User: The target is a cupin domain-containing protein from Amycolatopsis jejuensis, with this sequence: MATEPGSYDEETLVKAKRAQHIRKADRDSLWFLGDNVQIIFDASHTEGKLLLAWQQMAPGATPPLHEHAVEDEMFFVLEGSITYWSVGREFTAGPGDAVLLPVGVPHTLQADPEAGVTYLLLTSPTGFENFLREVSEPAEYDGPKRGWQMDEETARKLTAAAEKAQINIIAPPGVRP

The starting design is a 79-residue minibinder: MSYAEKLVNKVKTKMAGEPPEGMSPEKAFEIIEKAFENVEKRLEELGEPELLEEIKKARERAERAFRRFKEYEKRVLGR

Folding the sequences together gives this model.
């Protein structure tokens, strides 16, 4: 028995899903609140199923206490360490560790104050990349933005973008559950 | 940027801004609620209905986020 190639048309073959390869140099590299976030796969790659990014946080960087109403959020630590706080839980993840923060779980976190942290970030579904792109600027080099500081305009953008992304900000950075 | 718009930005900055060391979520929320109340009063005095509506919606979102947090906390800690 032979599969007949003539039963395919060119248009059907063009619409077939294909393996995708993103080179490191072709990542969408952003400075997000001073961190370097490099988006690898977004909605256009995975049909909305999974976001994959590489992220390096500056030493001691910490976001607001928050929860995602839409996405499960996953971390796979590559280098350095990161401490998480959720209600009733505090733990530190190092290289090779994975962390899952399910939808609706309030949390905050802090990169190691000396080494910082590098991790793969995954979310399911996608959508979080819209938030990242709205509040970020294109990165001009690998790694956290030197000298970055929060300012009033960035804080305003963050709050507005979080609303659109259904990210519930509970308390400012440094406040722990 | 107008004075009224600066008032709105200051409240939004408090929600995303400087980390207060050692502050509880309850105290942080109390401070943020007071800031909303003050800005709402000022926007009413200035006759800024669009900005007032924006601030009221932002306040509702902050209150909901805090309620969701307290509900989650109660479920996990039994408080």
């Amino acid at each position: 028995m032979a599969t007949e190639p003539g039963s395919y048309d060119e248009e059907t073959l063009v619409k077939a899903k294909r393996a995708q390869h993103i080179r490191k140099a072709d990542r969408d590299s952003l400075w997000f609140l001073g961190d370097n976030v490099q988006i690898i796969f977004d909605a256009s790659h995975t049909e909305g199923k999974l976001l994959l990014a590489w992220q390096q946080m500056a030493p001691g960087a910490t976001p607001p206490l928050h929860e995602h109403a839409v996405e499960d959020e996953m971390f796979f630590v590559l280098e350095g360490s990161i401490t998480y706080w959720s209600v009733g839980r505090e733990f530190t993840a190092g290289p090779g560790d994975a962390v899952l923060l399910p939808v609706g779980v309030p949390h905050t976190l802090q990169a190691d104050p000396e080494a910082g942290v590098t991790y793969l970030l995954l979310t399911s579904p996608t959508g979080f990349e819209n938030f990242l792109r709205e509040v970020s600027e294109p990165a001009e080099y690998d790694g956290p933005k030197r000298g970055w500081q929060m300012d009033e305009e960035t804080a305003r953008k963050l709050t507005a973008a979080a609303e659109k992304a259904q990210i519930n900000i509970i308390a400012p950075p440094g406040v722990r559950p | 940027m107008s004075y009224a718009e600066k008032l709105v930005n200051k409240v939004k900055t408090k929600m995303a801004g400087e980390p207060p060391e050692g502050m509880s979520p309850e105290k942080a929320f109390e401070i943020i609620e007071k800031a909303f109340e003050n800005v709402e009063k000022r926007l009413e005095e200035l006759g800024e209905p669009e900005l007032l509506e924006e601030i009221k919606k932002a306040r509702e979102r902050a209150e909901r986020a805090f309620r969701r947090f307290k509900e989650y906390e109660k479920r996990v800690l039994g408080r």

What site does it occupy?

Expert: The site combines a target helix carrying Ala155, Arg156 and Thr159, strand residues such as Leu65 and Ile170, a proline-rich loop from Pro172 to Pro177, and a patch formed by Val87, Val105 and Pro106. The binder meets it with three helices and the loop between helices 1 and 2. Every structure and effect here is computed, and none comes from a binding measurement. Each variant is compared with the template, meaning the best design so far.

User: What does P20F do, in that binder loop?

Expert: The predicted effect is positive, and this variant becomes the template. Binder Pro20 rests against target Val175, whereas Phe20 lies against Pro172 and forms a backbone-to-backbone hydrogen bond with Pro173. Proline has no amide hydrogen and restricts the chain, so replacing it may let the loops pair, while an aromatic ring suits a proline surface. Elsewhere, binder Met15 gains contact with target Ile170, and binder Lys12 loses its packing against target Thr159.

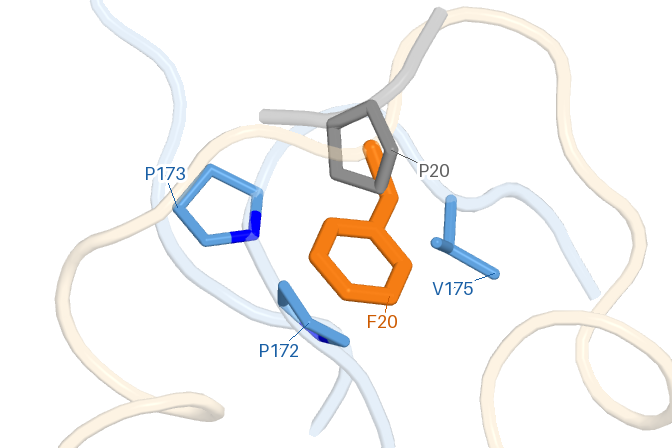
P20F beside target Pro172, Pro173 and Val175, with the old side chain gray, the new one orange and target residues blue. These views use one predicted model apiece and draw its polar contacts as dashes; the description keeps to bonds found in a majority of the models.

User: How about F69Y, in helix 3?

Expert: Its predicted effect is neutral, so Phe69 stays. The binder's ring already sits among target Pro106, Ile170 and Pro177. Tyrosine keeps those neighbors and adds Leu65 and Val87, and binder Pro25 also reaches Leu65. The cost of placing a hydroxyl in nonpolar surroundings may offset the extra contact.

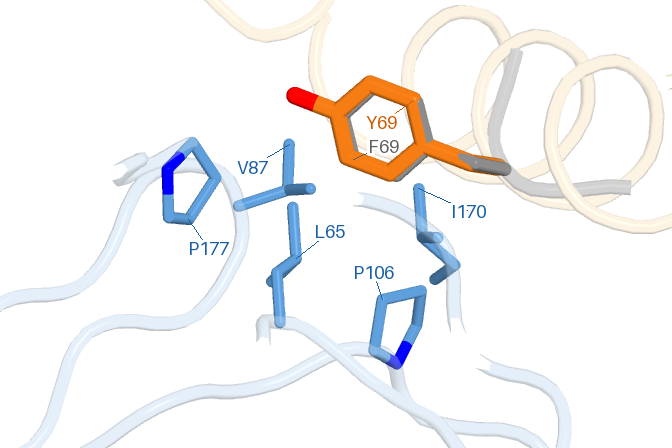
F69Y with target Leu65, Val87, Pro106, Ile170 and Pro177.

User: What happens with P25N, in helix 2?

Expert: The predicted effect is strongly negative, and the edit is dropped. Binder Pro25 nestles against target Val175, Arg176 and Pro177, which asparagine only grazes. In helix 3, binder Tyr72 loses target Val105, although binder Phe69 gains target Val87. A compact nonpolar ring probably fits this target loop better than a polar amide, and its rigidity may also steady helix 2.

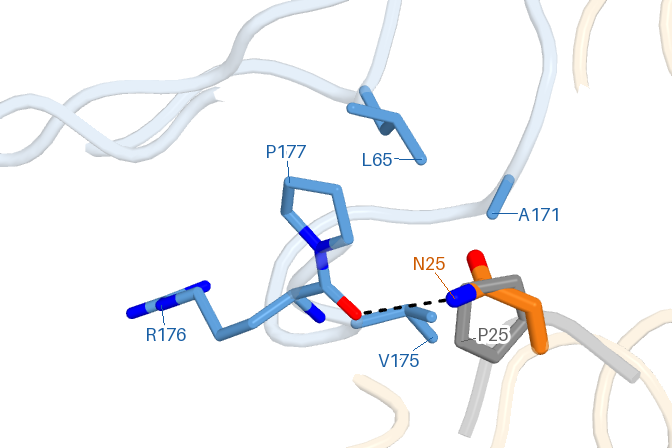
P25N with target Leu65, Ala171, Val175, Arg176 and Pro177.

User: And M15L, in helix 1?

Expert: This one is neutral in the prediction, and the template is unchanged. Binder Met15 touches target Ile169 and Ile170, while leucine meets Ala171 instead. That looks like an even trade between hydrophobic contacts.

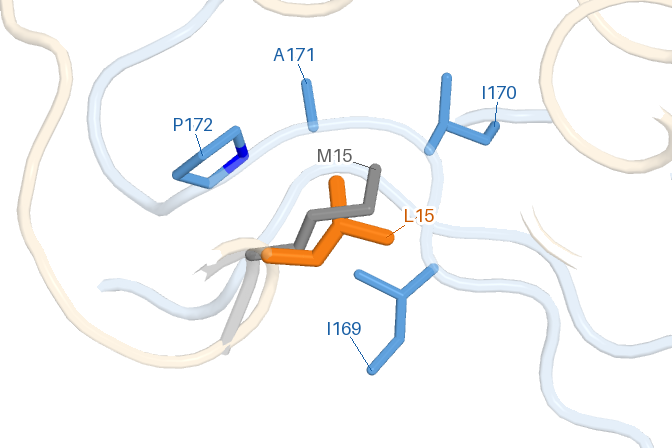
M15L with target Ile169, Ile170, Ala171 and Pro172.

User: What does G22Y do in the loop?

Expert: It has a negative predicted effect, so Gly22 is kept. The binder's glycine only brushes target Gly174. Tyrosine lies against Gly174 and Arg176 and hydrogen-bonds to the latter, and binder Ala65 gains target Ile170. These added contacts don't explain the result. One possibility is that the loop needs a backbone shape that glycine adopts more easily.

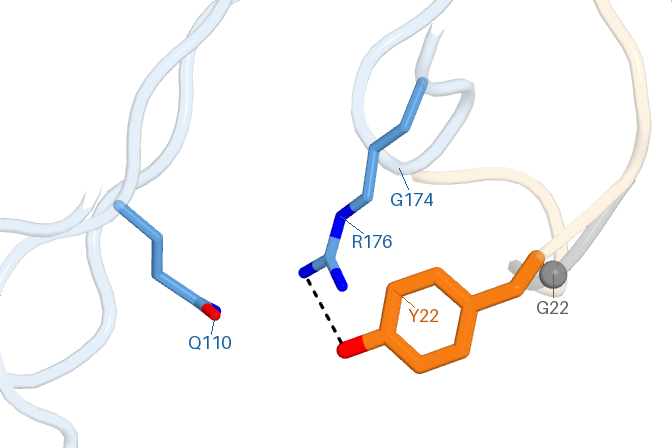
G22Y with target Gln110, Gly174 and Arg176.

User: How does Y72P, in helix 3, fare?

Expert: The predicted effect is negative, by a large margin, and the template stands. Binder Tyr72 covers target Val87, Val105 and Pro106. The variant cannot be placed reliably on the target, so its contacts are unknown. Proline removes the broad aromatic surface and tends to break helices, and either could be responsible.

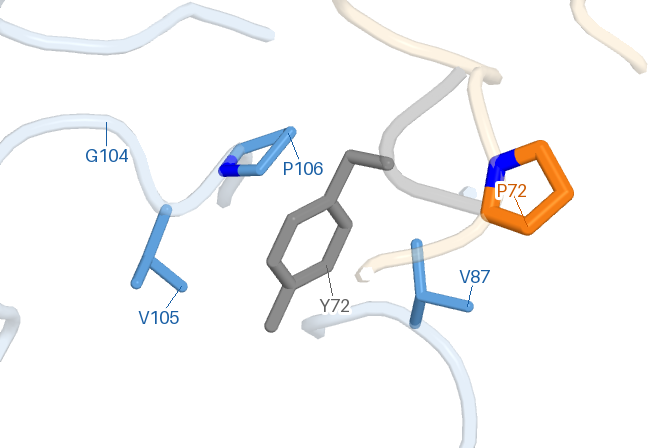
Y72P, overlaid on the template's pose, with target Val87, Gly104, Val105 and Pro106.

User: What about P19R, back in the loop?

Expert: Here the predicted effect is positive, making P19R/P20F the template. Binder Pro19 has only glancing contact with target Pro173, and arginine merely skims Gly60, Thr62, Gln110 and Pro173. The clearer changes are at the target helix: binder Lys12 settles against Arg156 and Thr159, and binder Glu54 forms a salt bridge with Arg156. Meanwhile, binder Asn9 and Thr13 lose their packing against Arg156 and Ala155, respectively. The benefit may therefore be indirect, with a less constrained loop letting the binder sit differently.

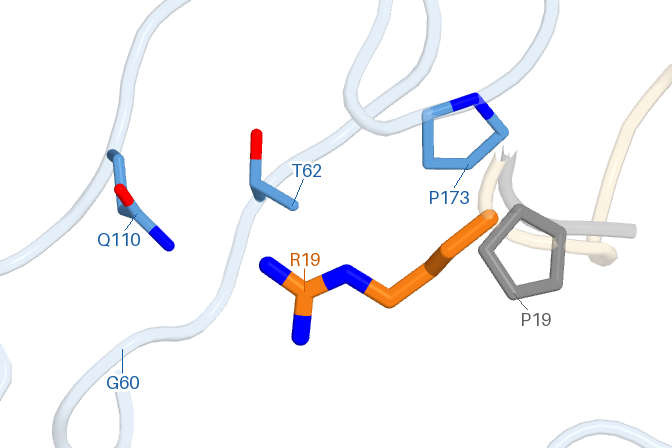
P19R with target Gly60, Thr62, Gln110 and Pro173.

User: What comes of A16V, in helix 1?

Expert: A positive effect is predicted, and the template becomes A16V/P19R/P20F. Binder Ala16 faces a largely hydrophobic group of target residues but hardly reaches them. Valine fits against Pro64, Ala155, Leu158, Thr159 and Ile169, while binder Met15 gives up its close contact with Ile169. The larger, branched side chain probably fills space that alanine leaves empty.

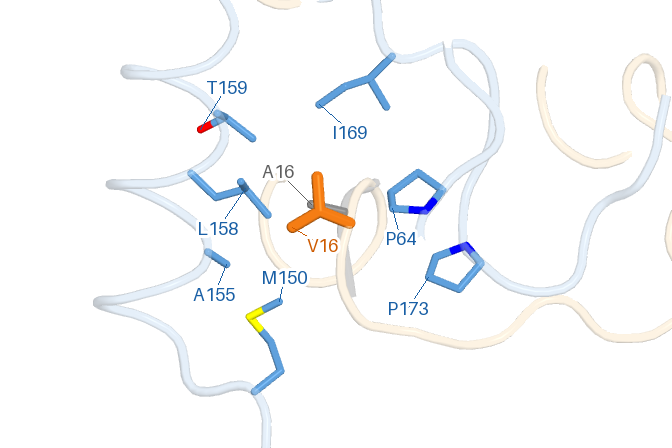
A16V with target Pro64, Met150, Ala155, Leu158, Thr159, Ile169 and Pro173.

User: And S2T, near the binder's N-terminus?

Expert: Essentially no effect is predicted, and Ser2 remains. Neither serine nor threonine makes lasting contact with the target from this loop position, so exchanging these similar side chains presumably leaves the interface alone.

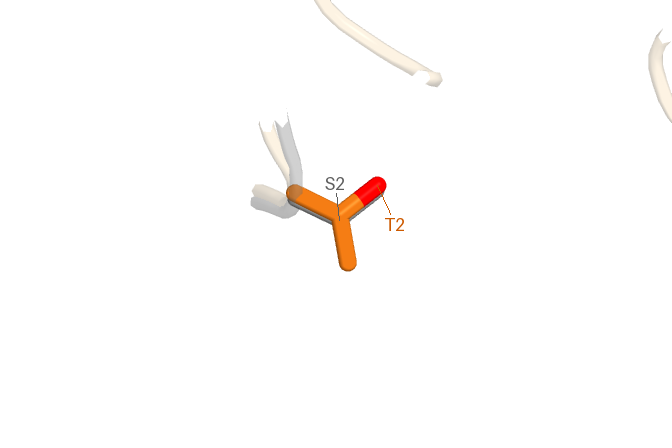
S2T, with no target residue close enough to be drawn.

User: What does F69Y do on the current template?

Expert: The predicted effect is again neutral, and the edit is left out. Both rings contact target Pro106, Ile170 and Pro177, but this time tyrosine exchanges Leu65 for Val87. On both templates, the aromatic ring seems to do the work, with no net gain from the hydroxyl.

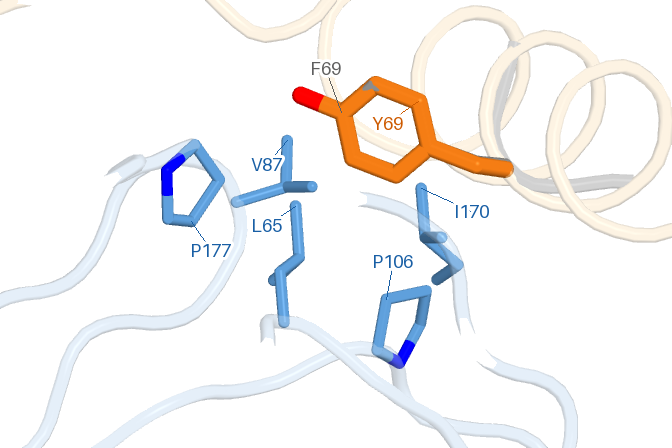
F69Y on this template, with target Leu65, Val87, Pro106, Ile170 and Pro177.

User: How about T13V, in helix 1?

Expert: The prediction comes out neutral, so the binder keeps Thr13. Threonine sits at the fringe of target Asp151, Glu152 and Ala155. Valine makes firmer contact with Glu152 and Ala155, and binder Lys12 also reaches Ala155. The two side chains have similar shapes, and this partly acidic surface may offer little reward for replacing a hydroxyl with a methyl.

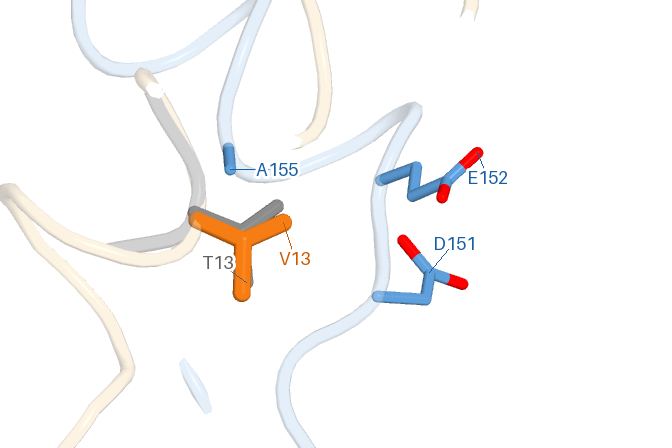
T13V with target Asp151, Glu152 and Ala155.

User: What about K6H, in the same helix?

Expert: Its predicted effect is negligible, and it is not carried forward. Binder Lys6 has no persistent partner on the target, while histidine hydrogen-bonds to target Glu152. Such a bond competes with water, which may be why it adds so little.

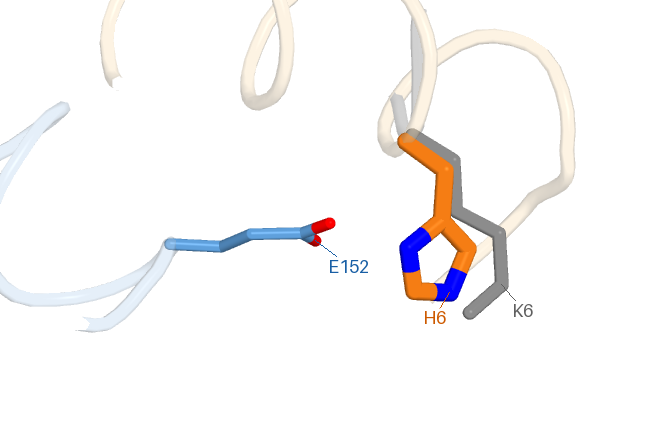
K6H with target Glu152.

User: What is the effect of E73A, in helix 3?

Expert: It is predicted to be neutral, leaving the template as it is. Binder Glu73 scarcely meets target Val87, whereas alanine rests against it. A methyl group suits valine, but the contact may be too small to matter, and the glutamate's charge appears dispensable.

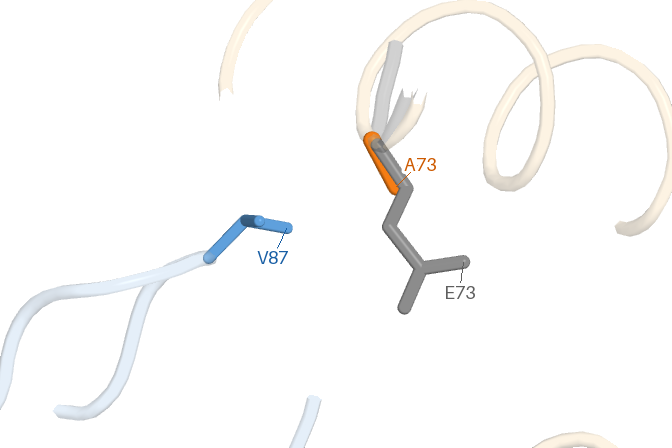
E73A with target Val87.

User: How does M15L fare now that Val16 is beside it?

Expert: Once more the predicted effect is neutral, and Met15 stays. The binder's methionine now only brushes target Pro64, Ile169 and Ala171 through Pro173. Leucine makes closer contact with Ile169, but binder Val16 loses target Pro64, so the gain and loss may cancel.

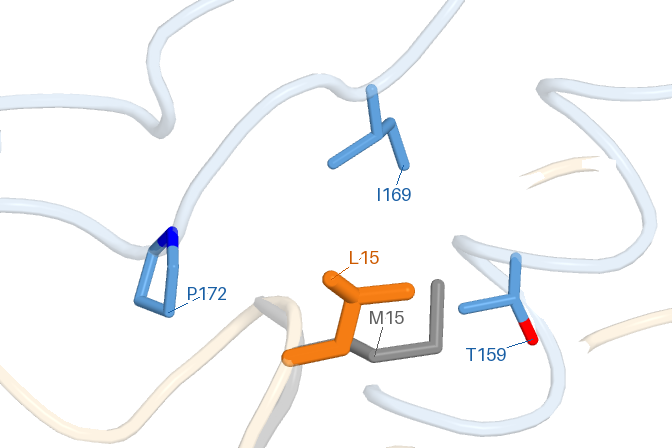
M15L with target Thr159, Ile169 and Pro172.

User: And V8Q, in helix 1?

Expert: The predicted effect is negative, so Val8 is retained. The binder's valine leans on target Arg156, while glutamine finds no stable contact. Arg156 also loses its hydrogen bond from binder Asn9 and its salt bridge with binder Glu54. Binder Lys12 no longer holds a like charge close to it, but that relief is apparently not enough. Valine may help hold the arginine where its polar partners can reach it.

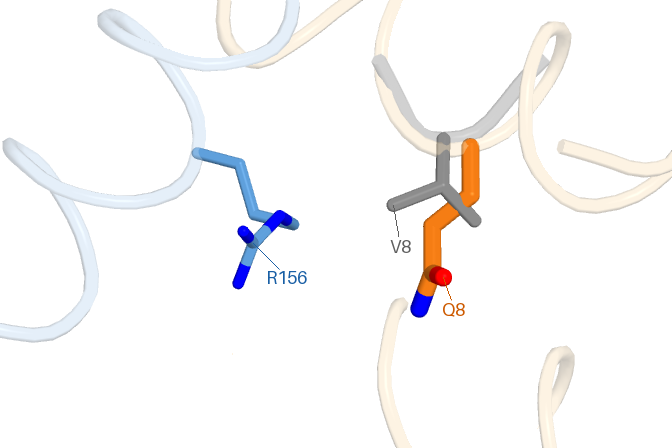
V8Q with target Arg156.

User: Which design is best overall?

Expert: It is A16V/P19R/P20F. Relative to the start, the predicted effect is strongly positive, and the interface is modelled with confidence. Its sequence is: MSYAEKLVNKVKTKMVGERFEGMSPEKAFEIIEKAFENVEKRLEELGEPELLEEIKKARERAERAFRRFKEYEKRVLGR

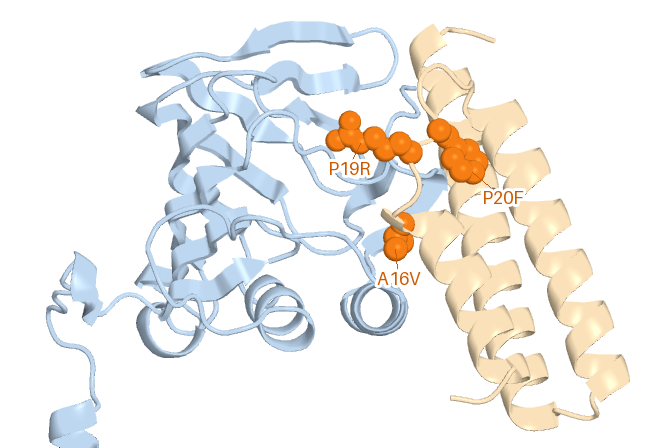
The final complex, with the target pale blue, the binder pale orange and the A16V/P19R/P20F side chains as orange spheres.

User: What does this target want from a binder?

Expert: Along the target helix, the predictions favor a branched hydrophobic side chain at binder position 16, filling the space by Ala155, Leu158 and nearby Ile169. They also favor surrounding target Arg156 with the binder's nonpolar Val8, hydrogen-bonding Asn9 and acidic Glu54.

At the target's proline-rich loop, they favor binder Phe20, with its ring on Pro172 and its backbone paired with Pro173, and a rigid binder Pro25 against Val175 and Pro177. Arginine is preferred to proline at binder position 19, and in the final model it hydrogen-bonds to the backbone of target Gly60.

From binder helix 3, they favor aromatic rings at positions 69 and 72 around target Pro106. Binder Val76 and Leu77 cover target Val87, and binder Arg68 pairs with target Glu67, though no variant tests these three.

The edits to avoid are polar amides in place of Val8 or Pro25, a bulky ring at Gly22, and proline at Tyr72. Extra contacts from positions 6, 13 and 73 bring no predicted gain, so a new contact alone is a poor guide to a better design.